Varying a minibinder against a Holdemania DUF1934 protein

The target is a DUF1934 domain-containing protein from Holdemania, or possibly one domain of it.

Target sequence: MISKPKQVRVVRTDLNTGQTECLCECACEVAGGNQLFYTETGPDRCPVRVEIQSQSITIQRQGEAVTTMFLVLHQRSVSRIQTEFGVFEIGNLTTLLEQTEDCWRVAYEIGEPGQPSDRFQIEWFFKEAEA

Starting binder sequence: MKISKKTKRWIKLQVNANAKAFRERKKKNPKFNPAKDYSPSELRKNAREFVKVLIQFFMPPPEPVEDLIKEFDKILIKALKKID

Co-folded model of the target and the binder:
């Protein structure tokens, strides 16, 4: 199967404040219409794999700590951070998941039920690479 | 650069998540004492690894990453000393 070369711009928004940050802008590969592969720009150059489904998205970052963010629309789920010091877990509640040809978007909350929570959105904006 | 009050609160919440994992490990192995079992350099490495993950998935504060790591490490060490 041949993946199509693309450019991706990854944007994170703090939904409590509206503050937006571009996390990276780089070459990427999209396979099967739902799997995204890129290497983050910057000193760590961590490979990232994203798999989006109709009701869920998994984000894996292969750094010194291996991170798996597992987000299931309208459900609580657990993200895992695997380090040499152990596996740490962070609870999430996913509030939005959208996929279009040009953009993948997920919104989620971090924190315990019934507590004030941090709310974030990650967007992957795709542009076609030149042929 | 000074770490703002908002940023310190954010760091404290993230330290709680990290410390929870150590507390749960101690429940399963009462001899585990992370304040004593890890050297200061190992605890700093733990803080670095965890903070770097956090800035990937959360809005990082505007402060330099090294200042965030240092503050995380400081707060975590205090939390770990209270684990009996």
């Amino acid at each position: 199967m041949i993946s199509k070369p693309k450019q991706v711009r990854v944007v994170r928004t703090d939904l409590n404040t509206g503050q937006t940050e571009c996390l990276c802008e780089c070459a990427c590969e999209v396979a099967g219409g739902n799997q995204l592969f890129y290497t983050e720009t910057g000193p760590d150059r961590c490979p990232v794999r994203v798999e989006i489904q109709s009701q869920s998205i998994t984000i894996q970052r292969q750094g010194e700590a291996v991170t798996t963010m597992f987000l299931v629309l309208h459900q609580r789920s657990v993200s895992r951070i695997q380090t040499e010091f152990g596996v740490f877990e962070i609870g999430n509640l996913t509030t939005l998941l959208e996929q279009t040809e040009d953009c993948w978007r997920v919104a989620y909350e971090i924190g315990e039920p019934g507590q004030p929570s941090d709310r974030f959105q990650i967007e992957w904006f795709f542009k076609e690479a030149e042929a | 650069m000074k770490i703002s009050k908002k940023t310190k609160r954010w760091i404290k919440l993230q330290v709680n998540a990290n410390a929870k994992a150590f507390r749960e490990r101690k429940k399963k192995n009462p001899k585990f004492n992370p304040a004593k079992d890890y050297s200061p350099s190992e605890l700093r490495k733990n803080a670095r690894e965890f903070v770097k993950v956090l800035i990937q998935f959360f809005m990082p504060p505007p402060e330099p990453v090294e200042d965030l790591i240092k503050e995380f490490d400081k707060i975590l060490i205090k939390a770990l000393k209270k684990i009996d």

All structures here are predicted, and every verdict on binding is computed from their interfaces rather than measured.

What happens on changing the binder's asparagine 46 to isoleucine, where helix 2 rests against the target's Phe85?

Prediction: The design ranks lower, and the starting sequence remains the parent. The variant cannot be placed reliably on the target, so there are no contacts to explain the drop.

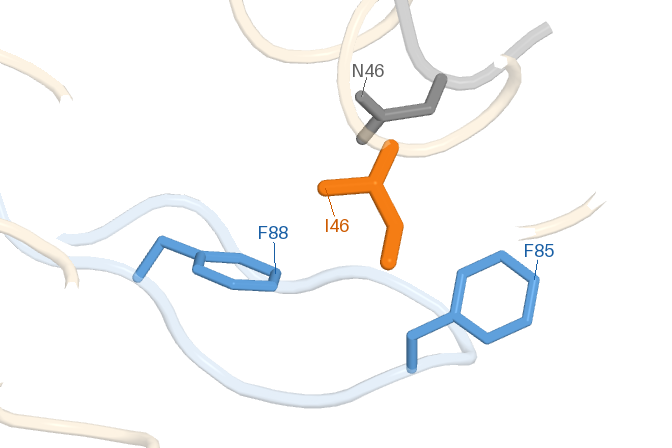
Asparagine 46 (gray) to isoleucine (orange), with the target's Phe85 and Phe88 in blue. Here and below, any dashes link polar atoms that lie close in one sampled model; the discussion ignores those that don't recur across predictions.

In helix 1, a small side chain meets the target's Phe88. Does enlarging it, alanine 21 to isoleucine, matter?

Prediction: Predicted affinity holds steady, and alanine stays. Isoleucine also touches Phe88, but the binder's Phe22 loses that contact, and its Phe50 and Phe58 each give up a hydrophobic neighbour. The extra bulk seems only to rearrange the packing.

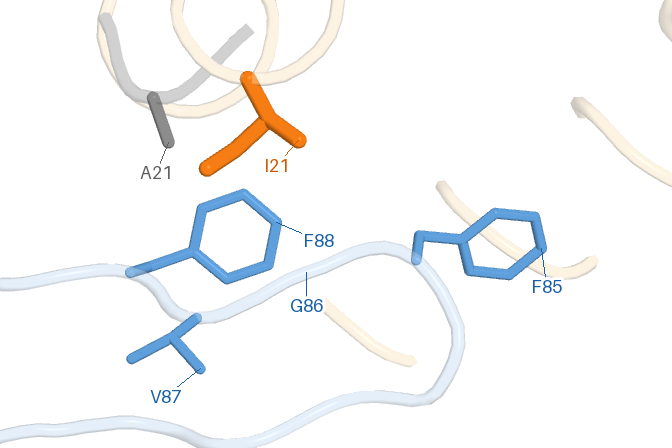
Alanine 21 to isoleucine, beside target residues Phe85 through Phe88.

The binder's loop residue Met59 lies across a target patch including Asp14, Gln19, Glu21 and Phe120. What comes of changing methionine 59 to glutamate?

Prediction: The ranking hardly moves, and the parent stands. Glutamate keeps the Phe120 contact and hydrogen bonds to Gln19, which may offset placing a negative charge near Asp14.

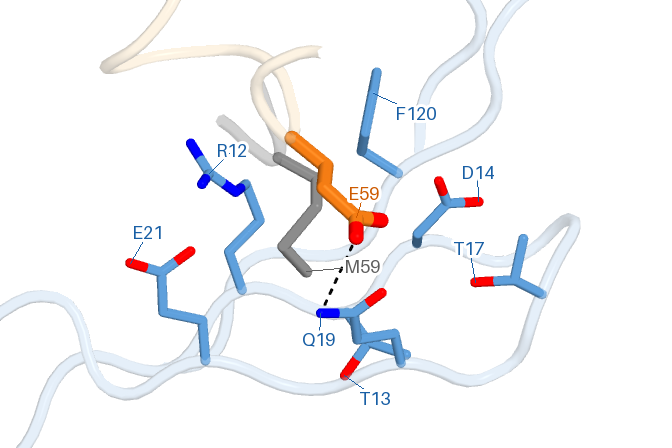
Methionine 59 to glutamate, among the target's Asp14, Gln19, Glu21 and Phe120.

On helix 2, the binder's Glu49 sits near the similarly charged Glu64 and Glu84 of the target. How does glutamate 49 to tryptophan fare?

Prediction: It comes out about level and is not kept. The ring hydrogen bonds to Glu64 and lies against the target's Thr83 and Glu84. Contacts elsewhere both form and break, so accommodating this large ring may cancel the relief from charge repulsion.

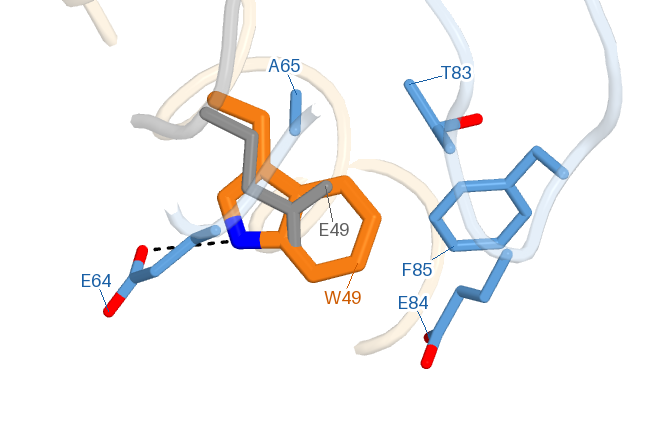
Glutamate 49 to tryptophan, with the target's Glu64, Thr83 and Glu84.

The binder's Trp10, in helix 1, only grazes the target's Asp118. What does tryptophan 10 to arginine do?

Prediction: Predicted affinity rises sharply, and this variant becomes the parent. Arg10 forms a salt bridge with Asp118, as does its neighbour Arg9, while the binder's Leu13 reaches the target's Ile90. A flexible, positive side chain probably suits this acidic spot much better than an aromatic ring.

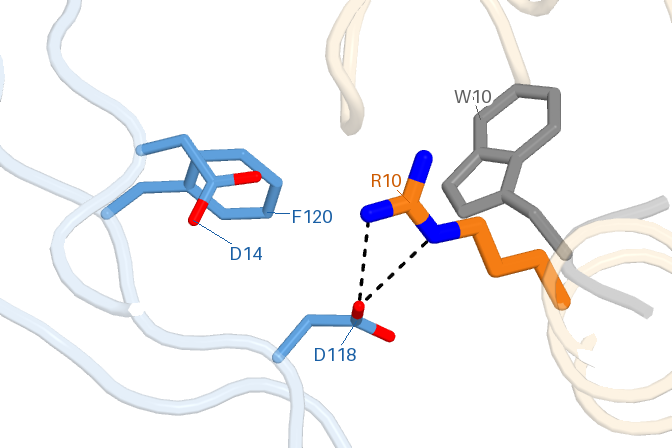
Tryptophan 10 to arginine, near the target's Asp14, Asp118 and Phe120.

Further along helix 1, Arg25 makes only glancing contact with the target's Phe85. What about arginine 25 to methionine?

Prediction: The modelled interaction is much the same, so arginine remains. Methionine scarcely reaches Phe85 either, suggesting that this position is peripheral.

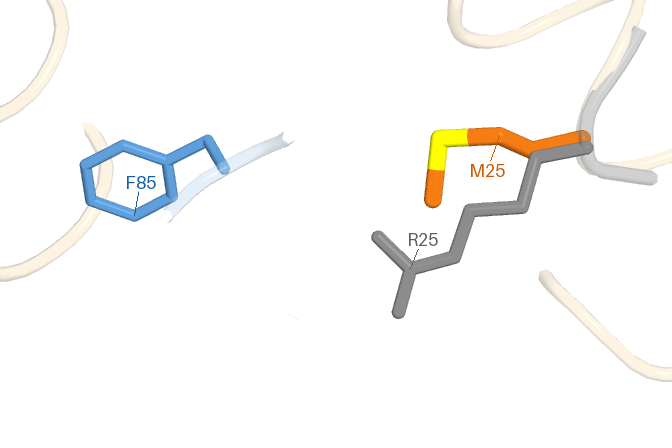
Arginine 25 to methionine, with the target's Phe85.

The parent's Arg9, in helix 1, pairs with the target's Asp118. What follows from changing arginine 9 to tyrosine?

Prediction: The change is predicted to diminish binding greatly and is dropped. Tyrosine hydrogen bonds to the backbone of the target's Pro116, and the binder's Lys6 pairs with the target's Asp14. Apparently neither makes up for the lost salt bridge.

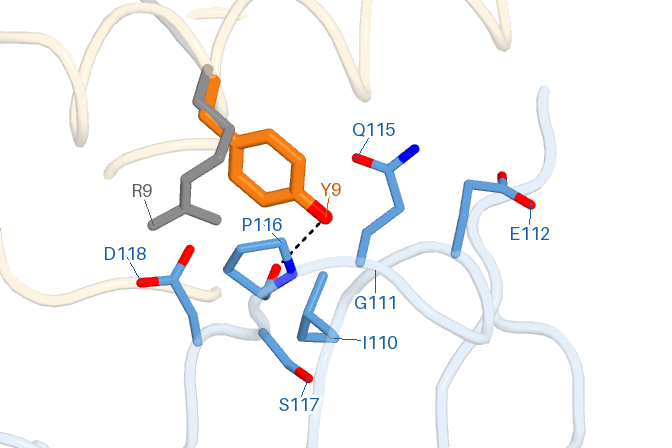
Arginine 9 to tyrosine, alongside the target's Pro116, Ser117 and Asp118.

The binder's Glu42, in helix 2, leans on the target's Phe85. How does a charge reversal, glutamate 42 to lysine, turn out?

Prediction: Predicted affinity falls, and glutamate stays. Lysine trades the Phe85 contact for a salt bridge with the target's Glu84, and the binder's Phe57 loses touch with the target's Ser79. The original packing may be worth more than the new charge pair.

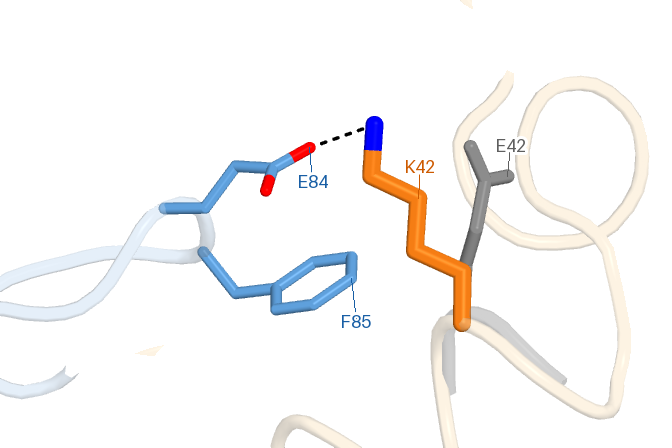
Glutamate 42 to lysine by the target's Glu84 and Phe85, with the old binder overlaid on the new pose.

At the end of helix 2, Phe57 nestles among the target's Thr67, Met69, Ser79, Ile81 and Ile90. What is the effect of phenylalanine 57 to tryptophan?

Prediction: The modelled interaction gets much weaker, so the parent is retained. Tryptophan still touches Met69 but otherwise meets the target's Ile59, Arg61, Tyr108 and Ile122. The whole binder shifts, losing contacts made by its Arg9, Leu13 and Asn18 while gaining others. The larger ring probably cannot fit the original pocket.

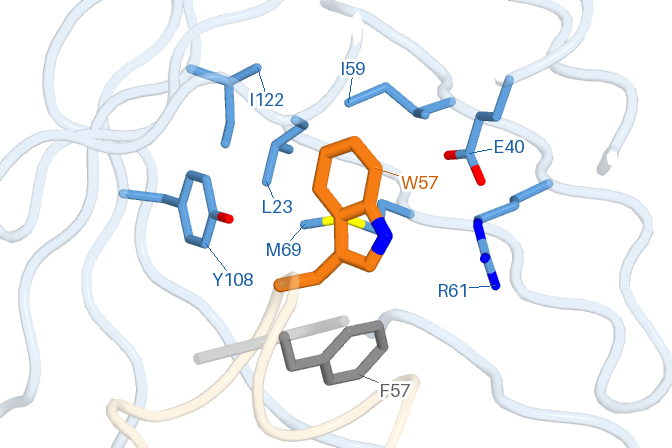
Phenylalanine 57 to tryptophan, among the target's Ile59, Arg61, Met69, Tyr108 and Ile122.

The binder's Phe22, in helix 1, meets the target's Phe88. What if we change phenylalanine 22 to isoleucine?

Prediction: This variant ranks far lower and is set aside. No dependable bound arrangement emerges, so a need for aromatic contact with Phe88 is only a plausible guess.

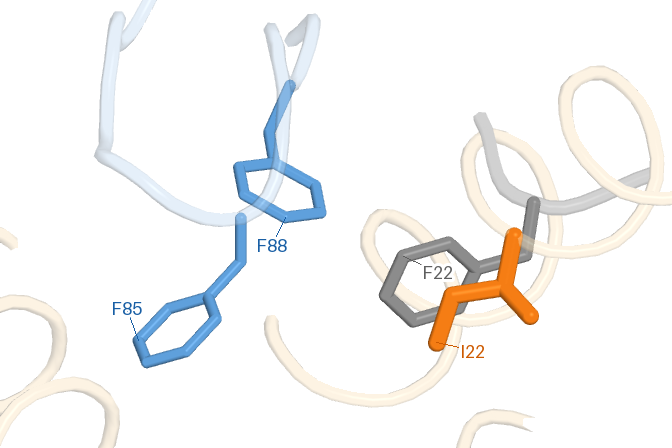
Phenylalanine 22 to isoleucine, with the target's Phe85 and Phe88.

The parent still carries Glu49 near the target's acidic Glu64 and Glu84. How does glutamate 49 to isoleucine compare?

Prediction: It is predicted to boost binding greatly, giving a new parent. Isoleucine settles against the target's Glu64 and Phe85, and the binder's Arg48 pairs with Glu64. Tryptophan removed the same charge without benefit in an earlier parent, so isoleucine's compact hydrophobic shape probably matters too.

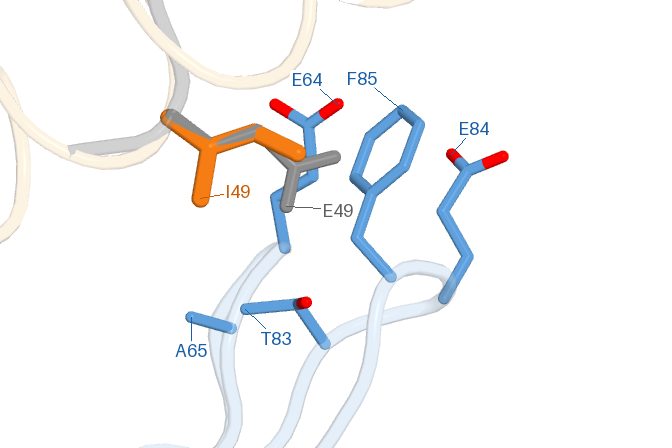
Glutamate 49 to isoleucine, beside the target's Glu64, Glu84 and Phe85.

In helix 2, Ile55 just brushes the target's Arg12. Does trimming it, isoleucine 55 to valine, make a difference?

Prediction: The ranking is essentially unchanged, and isoleucine stays. Valine hydrogen bonds to Arg12 through its backbone, an interaction unlikely to depend much on the side chain.

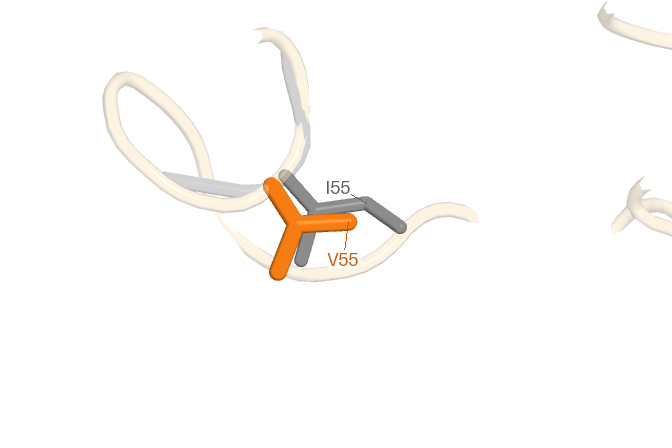
Isoleucine 55 to valine, with no target residue near enough to draw.

The binder's Lys52, also in helix 2, forms a salt bridge with the target's Glu64. Where does lysine 52 to methionine lead?

Prediction: Predicted affinity barely moves, and the parent carries on. Methionine only skims the target's Asp44, so the lost bridge appears to contribute little.

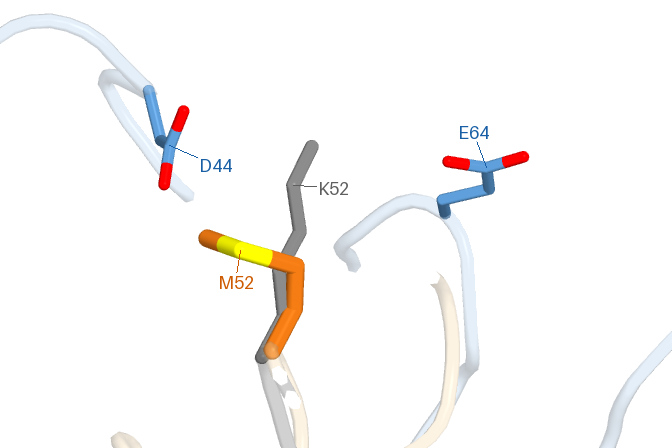
Lysine 52 to methionine, with the target's Asp44 and Glu64.

On the same helix, Lys45 pairs with the target's Glu84 and lies against its Phe85. What does a round with lysine 45 to arginine bring?

Prediction: The two rank about equally, and lysine is retained. Arginine reproduces those contacts, suggesting that either long, positive side chain serves.

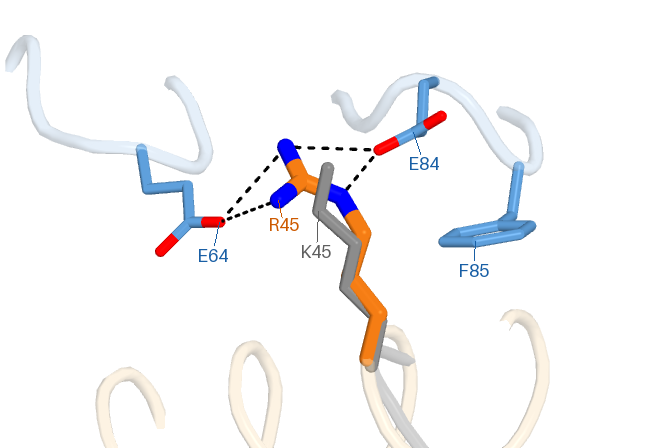
Lysine 45 to arginine, near the target's Glu64, Glu84 and Phe85.

Back in helix 1, Gln14 hardly reaches the target's Ile90. How does glutamine 14 to leucine perform?

Prediction: The modelled interaction gets stronger, and the change is carried forward. Leucine packs against Ile90, although the binder's Val53 loses contact with the target's Thr67. A nonpolar side chain likely covers Ile90 better than a polar amide does.

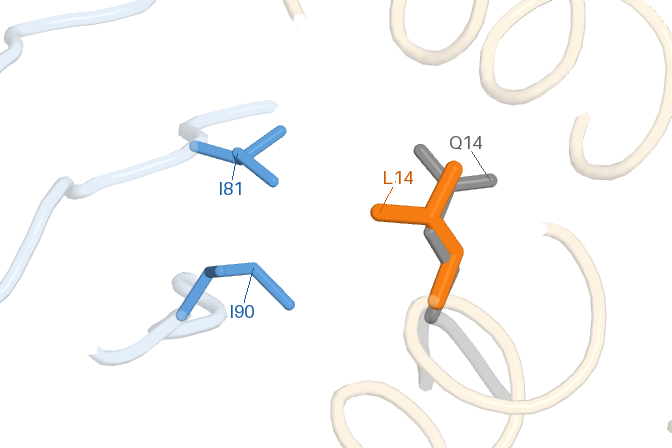
Glutamine 14 to leucine, beside the target's Ile81 and Ile90.

Next door, the binder's Leu13 rests on the target's Ile90 and Gly111. What results from leucine 13 to lysine?

Prediction: Expected binding stays about the same, and leucine remains. Lysine forms a salt bridge with the target's Asp118 and hydrogen bonds to the target backbone at Ile110 and Pro116. However, binder positions 13 and 14 both leave Ile90, so polar gains may simply balance hydrophobic losses.

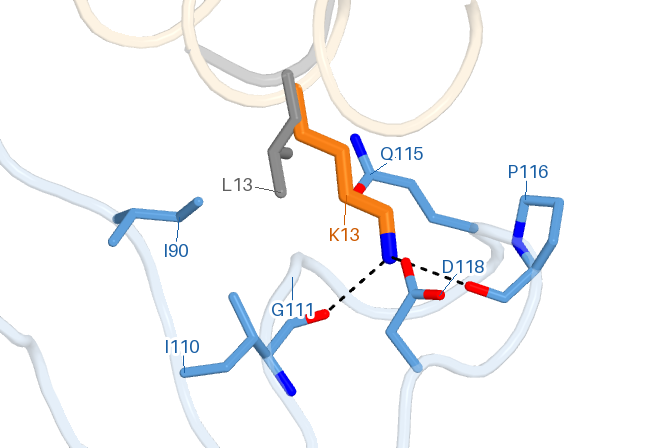
Leucine 13 to lysine, among the target's Ile90, Ile110, Pro116 and Asp118.

The best design overall combines tryptophan 10 to arginine, glutamate 49 to isoleucine and glutamine 14 to leucine. It ranks far higher than the start, and its interface is predicted with confidence.

Final binder sequence: MKISKKTKRRIKLLVNANAKAFRERKKKNPKFNPAKDYSPSELRKNARIFVKVLIQFFMPPPEPVEDLIKEFDKILIKALKKID

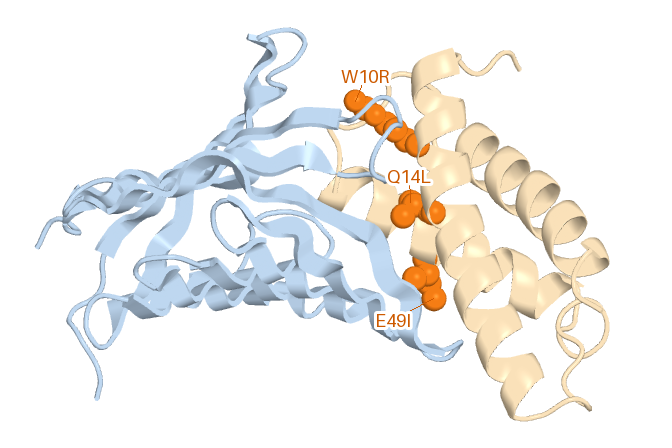
The final complex, with the target pale blue, the binder pale orange and side chains that differ from the start as orange spheres.

For this target, the predictions favor arginines at binder positions 9 and 10, facing the acidic patch at Asp118 and Asp14. They also favor medium-sized hydrophobic side chains: leucine at 14 against the target's Ile90, and isoleucine at 49 against its Glu64 and Phe85. Phenylalanine is preferred at 22, beside the target's Phe88, and at 57, in the pocket around its Met69 and Ile81. The binder's Glu42 and Asn46, both against Phe85, outrank the replacements tried. Its Phe50, Gln56 and Phe58 also line the interface, though no round tests them.

The predictions argue against enlarging the ring at 57, removing the ring at 22, giving up the charge at 9, or leaving an acid at 49. An added salt bridge is not enough in itself: at binder positions 13 and 42, where it comes at the expense of existing packing, predicted affinity stays level or falls.